# Building a Minibinder Against a Bacillota Pyrimidine Deaminase

The target is a pyrimidine deaminase from Bacillota, or possibly one domain of it.

Target sequence: MRKVILYIAVSLDGFIADRQGGVDWLEQASKGEENSGYDEFIQKVDTVLMGYKTYHQVTTQLSPDQWPYQGLTTYVLTHRHLDDQKGIHFFNGPLDQLLDCLKEEKGKNIWLCGGAELVRQAAEAGQIDQIRLTILPVLLGGGIRLFGEREESTFLHLTDCCRRGEMVECIYDRR

Starting minibinder, 64 residues: MTREEQIDWQRRMFARIAVVQALIDRGYSASDPRVHEYARRRVDSLDDASASRLQQQAFKILLQ

The predicted pose of the binder on its target:
Amino acid sequence: MRKVILYIAVSLDGFIADRQGGVDWLEQASKGEENSGYDEFIQKVDTVLMGYKTYHQVTTQLSPDQWPYQGLTTYVLTHRHLDDQKGIHFFNGPLDQLLDCLKEEKGKNIWLCGGAELVRQAAEAGQIDQIRLTILPVLLGGGIRLFGEREESTFLHLTDCCRRGEMVECIYDRR
Amino acid sequence: MTREEQIDWQRRMFARIAVVQALIDRGYSASDPRVHEYARRRVDSLDDASASRLQQQAFKILLQ
């Protein structure tokens, strides 16, 4: 069955980095470290889900000249009635309806890309099937948490754990 | 394009997104074509490990 996958890195102390975006950290060489598990992950994915806000941010601000998800089928959840584009489908409806349709089809896994509201909705509805988490060797001491404050605990199964240089990659499946 | 080349292309496309966002955070305009040209040149000059780190940063940006 196709899995809805969240793929993300966090600091050791649980923060999505609220990073001061200077070029200085870009210039520090990282010798001998392996790449992230992205290559293995992306080979198992054929579909990307995102909210309209993320789609709009990418197409108007972050990557207006080229669509970075080429080769993947994209679904954009929106309240608008928009015509499909090459490889991009606009879905006017709730996430659980789209996932029911997609999970009836044969295919590879589904990458839940964002934004935060769509991820929050999916998490609350128990619709995130797998979390691929990379733990970075840094204590940030503050910033934005990957999952904010929650009313209920969600229990997971660890299915894989490996060292990638100074990082630890963990794969958790939904129980 | 081979599967490997496509994956490498995507890594660098996402890395550019992280650079663009960093410039926007510093007050540059996303509509300025020099921002995107700089991001392209910057990422093209990086080794694979550095590009991979920026790719991961882009996923955090897009998730927020």
């Amino acid at each position: 069955m196709r899995k809805v996958i969240l793929y993300i890195a966090v600091s050791l102390d649980g923060f999505i980095a609220d990073r001061q975006g200077g070029v200085d950290w870009l210039e520090q060489a990282s010798k001998g470290e392996e790449n992230s598990g992205y290559d293995e992950f992306i080979q198992k994915v054929d579909t990307v889900l995102m909210g309209y806000k993320t789609y709009h941010q990418v197409t108007t601000q972050l990557s207006p000249d080229q669509w970075p998800y080429q080769g993947l089928t994209t679904y954009v959840l929106t309240h608008r009635h928009l015509d499909d584009q090459k490889g991009i489908h606009f879905f006017n409806g709730p996430l659980d309806q789209l996932l029911d349709c997609l999970k009836e089809e044969k295919g590879k896994n589904i990458w839940l890309c964002g934004g935060a509201e769509l991820v929050r909705q999916a998490a609350e509805a128990g619709q995130i099937d797998q979390i691929r988490l990379t733990i970075l060797p840094v204590l940030l001491g503050g910033g934005i948490r990957l999952f904010g404050e929650r009313e209920e605990s969600t229990f997971l199964h660890l299915t894989d754990c490996c060292r990638r240089g100074e990082m630890v990659e963990c794969i958790y499946d939904r129980r | 394009m081979t599967r490997e080349e496509q994956i490498d292309w995507q890594r660098r496309m996402f890395a550019r997104i992280a650079v663009v966002q960093a410039l926007i955070d510093r007050g540059y305009s996303a509509s300025d074509p020099r921002v995107h040209e700089y991001a392209r040149r910057r990422v093209d000059s990086l080794d694979d490990a550095s590009a991979s780190r920026l790719q991961q940063q882009a996923f955090k940006i897009l998730l927020q």

Every structure here is a computer model, and every verdict on binding is computed from such models and not measured at the bench.

## 1. A49E and Q55D

The first mutant carries two replacements in the binder's third helix. In the starting design, which is the first running best, Ala49 only grazes target Glu33, while Gln55 lies against target Tyr38. A49E adds a negative charge; Q55D swaps a neutral polar side chain for a shorter, charged one.

With A49E and Q55D, binding is predicted to come out far weaker than for the running best, which stays unchanged. The model finds no dependable placement for the mutant, so there are no new contacts to read. Glu49 would bring negative charge near target Glu33, a plausible source of repulsion, but the pair cannot be separated.

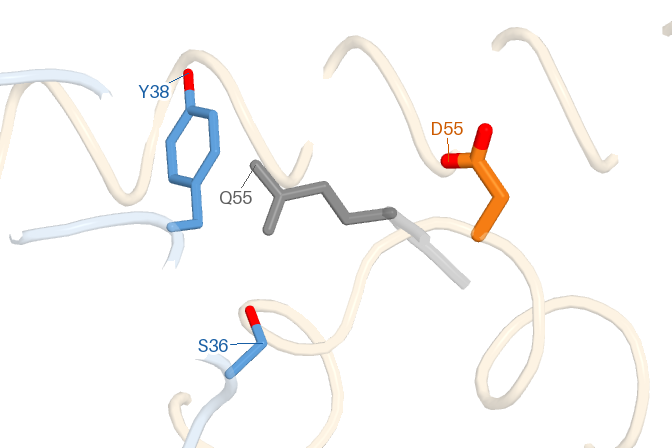
Close-up of Q55D laid onto the earlier design's pose, with the old side chain gray, the new one orange, and target residues Ser36 and Tyr38 blue. Only one of the repeated predictions is pictured each time, with dashes for its possible hydrogen bonds; a bond that most other predictions lack is treated as absent in the text.

## 2. R3E

Arg3 sits near the start of the binder's first helix. Its side chain hydrogen-bonds to the backbone of target Ile42, and its positive charge lies near that of target Lys108. R3E reverses the charge.

Introduced into the running best, R3E is predicted to produce a large loss in binding to the target, so Arg3 stays. Again the model offers no pose worth trusting. Opposite charges at Glu3 and Lys108 might have been expected to help, so charge alone does not explain the result; losing arginine's hydrogen bond may matter more.

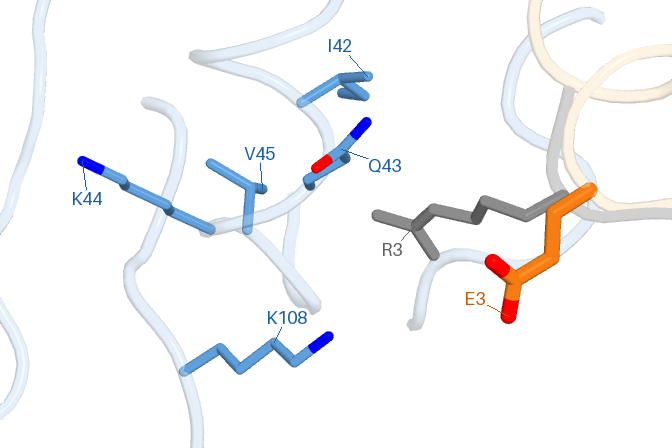
Close-up of R3E laid onto the earlier design's pose, with target residues Ile42, Gln43, Lys44, Val45 and Lys108.

## 3. R3T and A22L

This mutant returns to Arg3, with its hydrogen bond to the Ile42 backbone, and replaces it with a short, neutral threonine. It also carries A22L, near the end of the same helix, where Ala22 makes only slight contact with target Gly21.

If R3T and A22L go ahead together, the running best is predicted to be by far the better binder of the target. It is kept. No reliable interface emerges for the mutant. Threonine is much shorter than arginine and may not replace its hydrogen bond, but the bulkier Leu22 could equally be at fault.

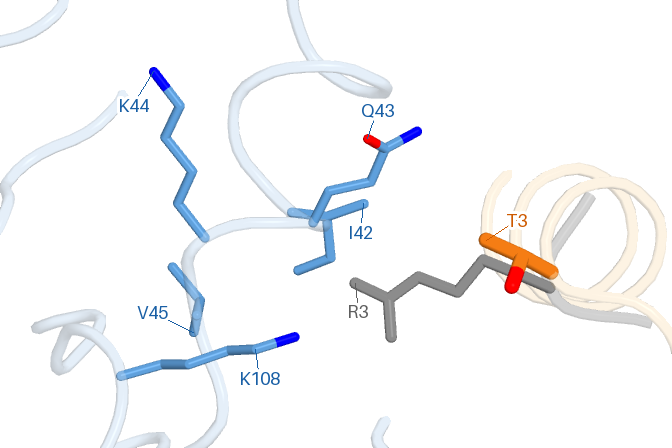
Close-up of R3T laid onto the earlier design's pose, with target residues Ile42, Gln43, Lys44, Val45 and Lys108.

## 4. R34D

Arg34 is in the binder's second helix and has no lasting contact with the target. R34D exchanges its long, positive side chain for a short, negative one.

With R34D, the binder is expected to bind much less tightly, and the replacement is dropped. The mutant has no pose clear enough to interpret. Since Arg34 did not touch the target beforehand, the contacts do not explain the loss.

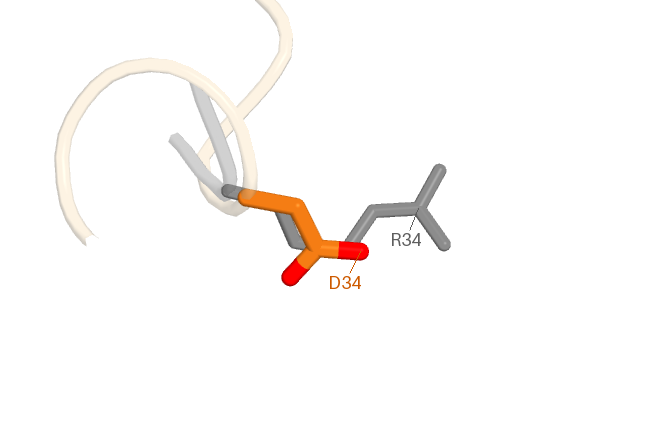
Close-up of R34D laid onto the earlier design's pose, with no target residue close enough to be drawn.

## 5. S50E and Q56M

Both replacements fall in the third helix. Ser50 has no steady contact with the target. Gln56 hydrogen-bonds to target Tyr7 and Ser36 and also rests against Tyr7. S50E adds a charge; Q56M gives up a polar side chain for a flexible, largely nonpolar one.

With S50E and Q56M, binding is predicted to come out stronger than for the running best. Both are carried forward. Glu50 still touches nothing steadily, while Met56 now lies against target Ala9, Thr134 and Met167. The nonpolar contacts with Ala9 and Met167 may repay the lost hydrogen bonds, though the gain belongs to the pair as tested.

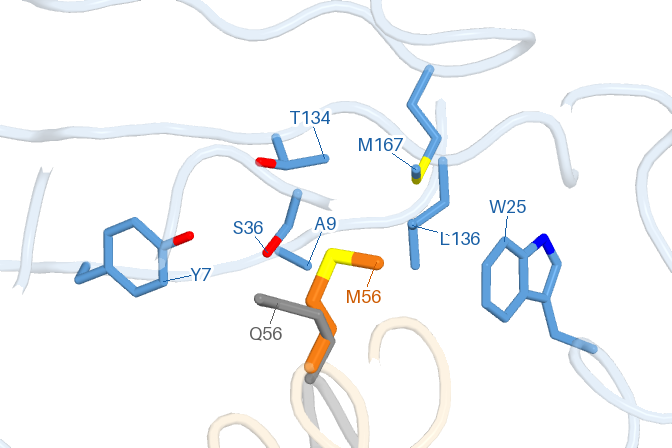
Close-up of Q56M, with target residues Tyr7, Ala9, Trp25, Ser36, Thr134, Leu136 and Met167.

## 6. M13A

Met13, in the first helix, lies across target Gln66 and Pro68. M13A trims it to a single methyl group.

Introduced into the running best, M13A is predicted to produce a gain in binding to the target, so it joins S50E and Q56M in the new running best. Ala13 keeps Pro68 but gives up Gln66. Elsewhere, binder Arg53 gains contact with target Glu27 and Lys31, and binder Gln57 reaches Leu26. In exchange, Met56 leaves Ala9 and the backbone of binder Leu62 loses a hydrogen bond to Thr54. A smaller side chain may relieve crowding here and let other contacts improve.

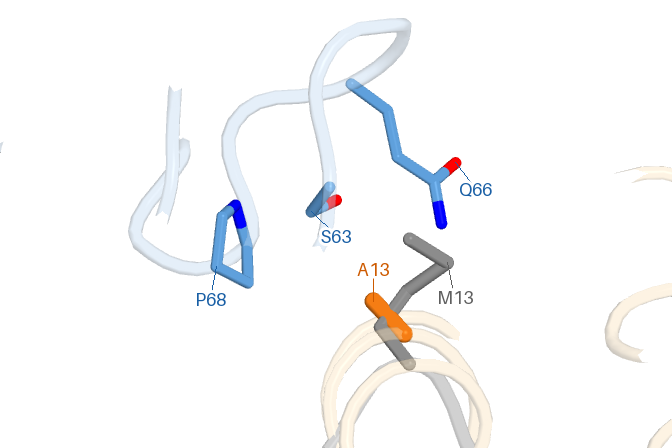
Close-up of M13A, with target residues Ser63, Gln66 and Pro68.

## 7. R53K and Q64L

Arg53, in the third helix, lies along target Glu27, Ser30 and Lys31. Gln64, the binder's last residue, touches target Gly21 and Ile144, and its side chain hydrogen-bonds to the Gly21 backbone. R53K keeps the positive charge; Q64L removes polarity.

If R53K and Q64L go ahead, the running best is predicted to be matched, roughly, as a binder of the target. It is retained. Lys53 contacts Leu26 and Ser30 and bonds to the Ser30 backbone, while Leu64 meets Ile16, Ala17 and Ile144. Binder Lys60 loses its hydrogen bonds to the backbones of Ala9 and Ile16. New nonpolar contacts may offset lost polar ones.

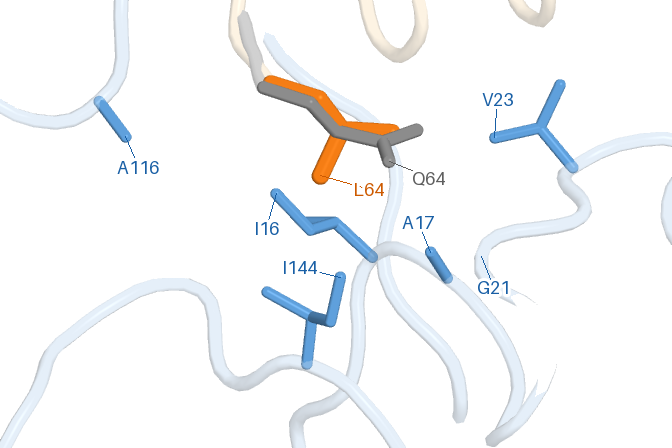
Close-up of Q64L, with target residues Ile16, Ala17, Gly21, Val23, Ala116 and Ile144.

## 8. D48Q

Asp48, at the start of the third helix, makes no steady contact with the target. D48Q replaces its negative charge with a longer, neutral side chain.

With D48Q, the binder is expected to bind about as tightly, and the running best keeps Asp48. Gln48 makes no steady contact either. The one change noted is elsewhere: the backbone of binder Leu62 hydrogen-bonds to target Thr54. A residue that does not engage the target may simply have little influence here.

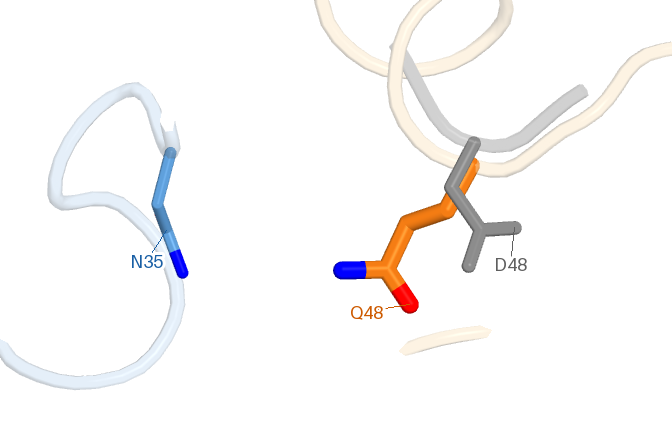
Close-up of D48Q, with target residue Asn35.

## 9. R53H and K60W

Arg53 again contacts target Glu27, Ser30 and Lys31. Lys60, further along the same helix, touches Ile8, Ala9, Ile16, Val23, Trp25 and Leu26, and its side chain bonds to the backbones of Ala9 and Ile16. R53H brings in a smaller ring; K60W, a large aromatic one.

With R53H and K60W, binding is predicted to come out about equal to the running best, which is not replaced. His53 contacts Glu27 and Ser30 and hydrogen-bonds to Ser30 and to the Glu27 backbone. Trp60 touches only Ile16 and Val23. Binder Ile61 loses Val23, and Gln64 loses Gly21. The new bonds at His53 may balance some of these losses.

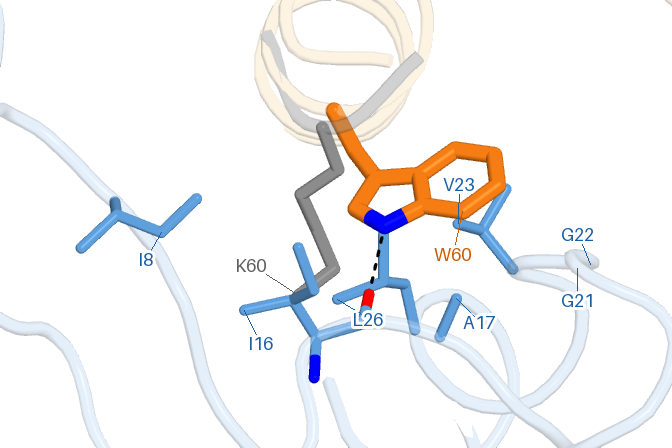
Close-up of K60W, with target residues Ile8, Ile16, Ala17, Gly21, Gly22, Val23 and Leu26.

## 10. R11W and F14Y

Both positions are in the first helix. Arg11 forms a salt bridge with target Asp39. Phe14 fits against target Pro68, Tyr69 and Trp111. R11W removes the positive charge, and F14Y adds a hydroxyl group to the ring.

Introduced into the running best, R11W and F14Y are predicted to produce a large loss in binding to the target; neither is kept. The model cannot place this mutant with confidence. Tryptophan cannot form the salt bridge with Asp39, a likely contributor, although the effect of Tyr14 is not isolated.

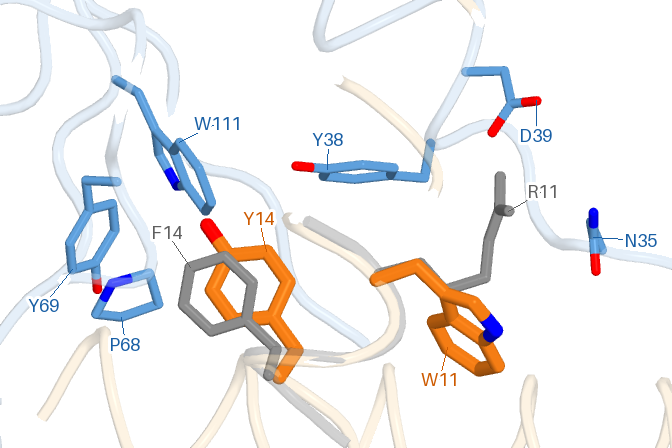
Close-up of R11W and F14Y laid onto the earlier design's pose, with target residues Asn35, Tyr38, Asp39, Pro68, Tyr69 and Trp111.

## 11. L62I

Leu62, near the end of the third helix, leans on target Thr54. L62I changes the branching of the side chain but not its nonpolar character.

If L62I goes ahead, the running best is predicted to be about matched as a binder of the target. Leu62 remains. Ile62 contacts target Cys113 instead of Thr54. The two side chains are alike in size and polarity, which may be why the exchange costs so little.

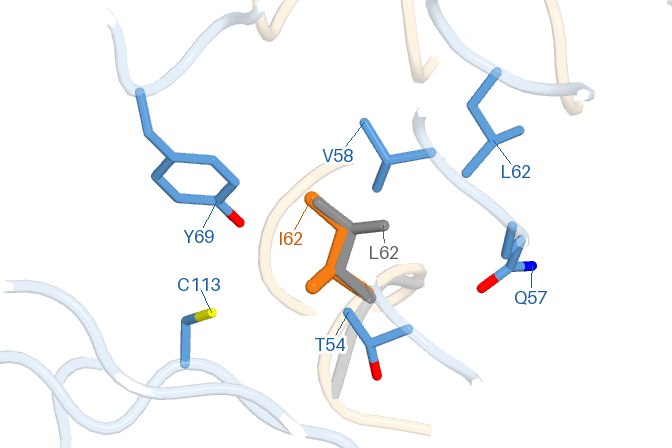
Close-up of L62I, with target residues Thr54, Gln57, Val58, Leu62, Tyr69 and Cys113.

## 12. Q55Y

Gln55 lies against target Tyr38, as it did in the starting design. Q55Y puts a larger, aromatic side chain there, one that still carries a polar group.

With Q55Y, the binder is expected to bind less tightly, so Gln55 is kept. Tyr55 holds on to Tyr38 and adds a hydrogen bond to target Tyr7. Yet binder Arg53 loses its contacts with Glu27 and Lys31. The extra bulk may disturb this neighboring region by more than the new bond repays.

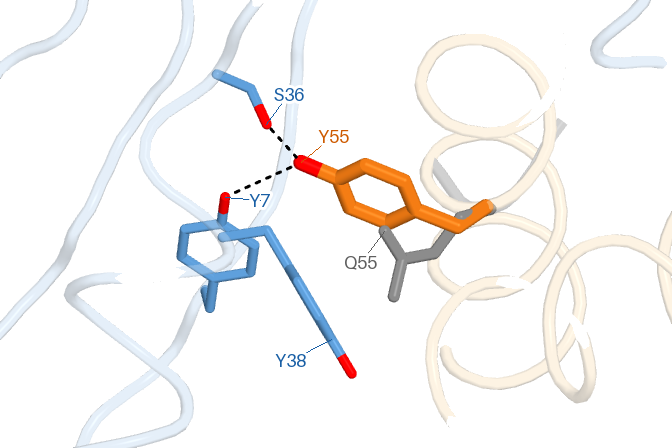
Close-up of Q55Y, with target residues Tyr7, Ser36 and Tyr38.

## 13. Q10I and Q21I

Two first-helix glutamines become isoleucine. Gln10 hydrogen-bonds to target Tyr38; Gln21 rests on target Leu62.

With Q10I and Q21I, binding is predicted to come out weaker than for the running best, which carries on unchanged. Ile10 moves to target Ile42 and Leu72, and Ile21 keeps Leu62. Binder Met1 gains Gln70, Trp9 gains Trp67, and the backbone of Ile7 bonds to Tyr38, while Leu62 of the binder loses Thr54. Losing Gln10's polar link to Tyr38 may outweigh the added nonpolar contacts, but the two replacements were made together.

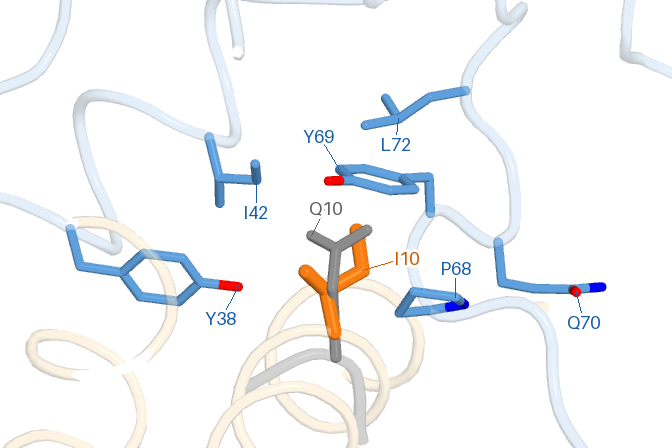
Close-up of Q10I, with target residues Tyr38, Ile42, Pro68, Tyr69, Gln70 and Leu72.

## 14. Q57F and K60E

Gln57 touches target Val23 and Leu26. Lys60 has the broad contacts and two backbone-directed hydrogen bonds described earlier. Q57F adds an aromatic ring; K60E reverses a charge.

Introduced into the running best, Q57F and K60E are predicted to produce almost no net change in binding to the target, and they are not adopted. Phe57 meets Leu26 and Glu27. Glu60 keeps Ile8, Ala9 and Leu26, plus the bond to the Ala9 backbone. Farther away, Gln10 trades its Tyr38 bond for contact with Ile42, Arg11 gains Tyr38, Ile7 loses Asp39 and Arg53 loses Glu27. The retained contacts at position 60 may soften the charge reversal.

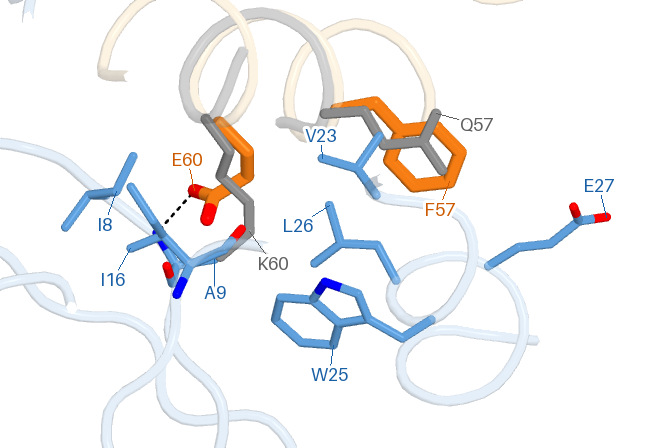
Close-up of Q57F and K60E, with target residues Ile8, Ala9, Ile16, Val23, Trp25, Leu26 and Glu27.

## 15. Q10V and A49N

Gln10, bonded to target Tyr38, becomes a short nonpolar valine. Ala49, just brushing target Glu33, becomes a polar asparagine.

If Q10V and A49N go ahead, the running best is predicted to be the better binder of the target. It stands. Val10 makes only faint contact with Tyr38, Pro68 and Gln70, and Asn49 does little more with Glu33, Glu34 and Asn35. The backbones of Ile7 and Arg11 bond to Tyr38, but Arg53 loses Lys31. The missing side-chain bond at position 10 is again a plausible cost, not an isolated one.

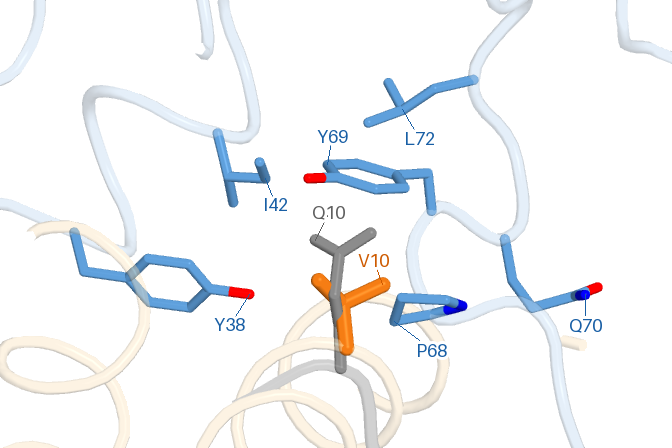
Close-up of Q10V, with target residues Tyr38, Ile42, Pro68, Tyr69, Gln70 and Leu72.

## 16. F14M and F59Y

Phe14 lies against target Pro68, Tyr69 and Trp111. Phe59, in the third helix, touches Tyr7, Tyr38 and Trp111. F14M removes a ring; F59Y keeps one and adds a hydroxyl.

With F14M and F59Y, the binder is expected to bind much less tightly, and both phenylalanines stay. Met14 loses Trp111. Tyr59 keeps all its old contacts and gains a hydrogen bond to Tyr38. The lost aromatic contact at position 14 may contribute, but the pair leaves open how much Tyr59 matters.

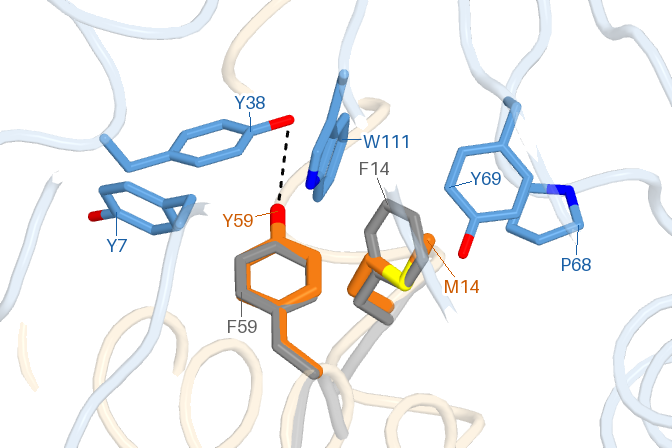
Close-up of F14M and F59Y, with target residues Tyr7, Tyr38, Pro68, Tyr69 and Trp111.

## 17. I7R and E50S

Ile7, in the first helix, fits among target Tyr38, Asp39, Ile42 and Gln43. Glu50 has no steady target contact. I7R introduces a long, charged side chain; E50S restores the starting residue.

With I7R and E50S, binding is predicted to come out far weaker than for the running best, which is left as it was. Arg7 forms a salt bridge with Asp39 and still touches Ile42, but loses Tyr38 and Gln43. Arg53 also loses Glu27 and Lys31, and Lys60 loses its bond to the Ala9 backbone. The new charge pairing may not repay the lost nonpolar fit, though E50S was changed too.

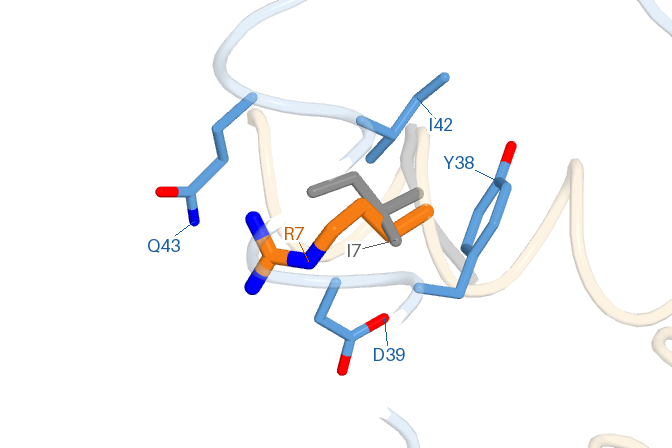
Close-up of I7R, with target residues Tyr38, Asp39, Ile42 and Gln43.

## The overall best

The best design is the mutant reached with M13A, which also carries S50E and Q56M. It is predicted to bind far better than the starting design, and its modelled interface is confident.

Final design: MTREEQIDWQRRAFARIAVVQALIDRGYSASDPRVHEYARRRVDSLDDAEASRLQMQAFKILLQ

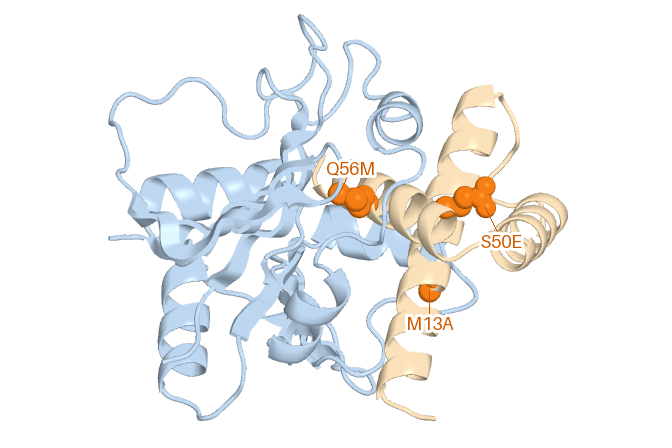
The whole final complex, with the target pale blue, the binder pale orange, and the side chains that differ from the start shown as orange spheres.

## What this target wants from a binder

The predictions favor a first helix that combines nonpolar contacts with a few well-placed polar ones. Ile7 suits the patch around Tyr38 and Ile42, Phe14 fits beside Pro68, Tyr69 and Trp111, and Arg11 pairs with Asp39. Replacements at all three accompany large predicted losses, but always alongside a second change. At position 10, a polar glutamine that can bond to Tyr38 looks preferable to isoleucine or valine, with the same caution. Position 13 gives a cleaner lesson: small alanine is favored over methionine beside Pro68.

On the third helix, Phe59 spans Tyr7, Tyr38 and Trp111 and is best left alone until F59Y is tested by itself. Gln55 is favored over the bulkier tyrosine. Methionine at 56 is promising, though its gain came together with S50E. Positions 53, 57, 60 and 64 tolerated varied side chains in pairs, while D48Q and L62I were tolerated singly; these are places to adjust other properties, not obvious sources of tighter predicted binding.

Avoid casually replacing Arg3 or Arg34. Changes there are predicted to be very costly, yet Arg34 has no steady target contact, and Arg3's original bond is absent from the final model, so contacts alone do not settle their roles. Above all, a new hydrogen bond or salt bridge is not enough: the predictions favor keeping the surrounding fit intact.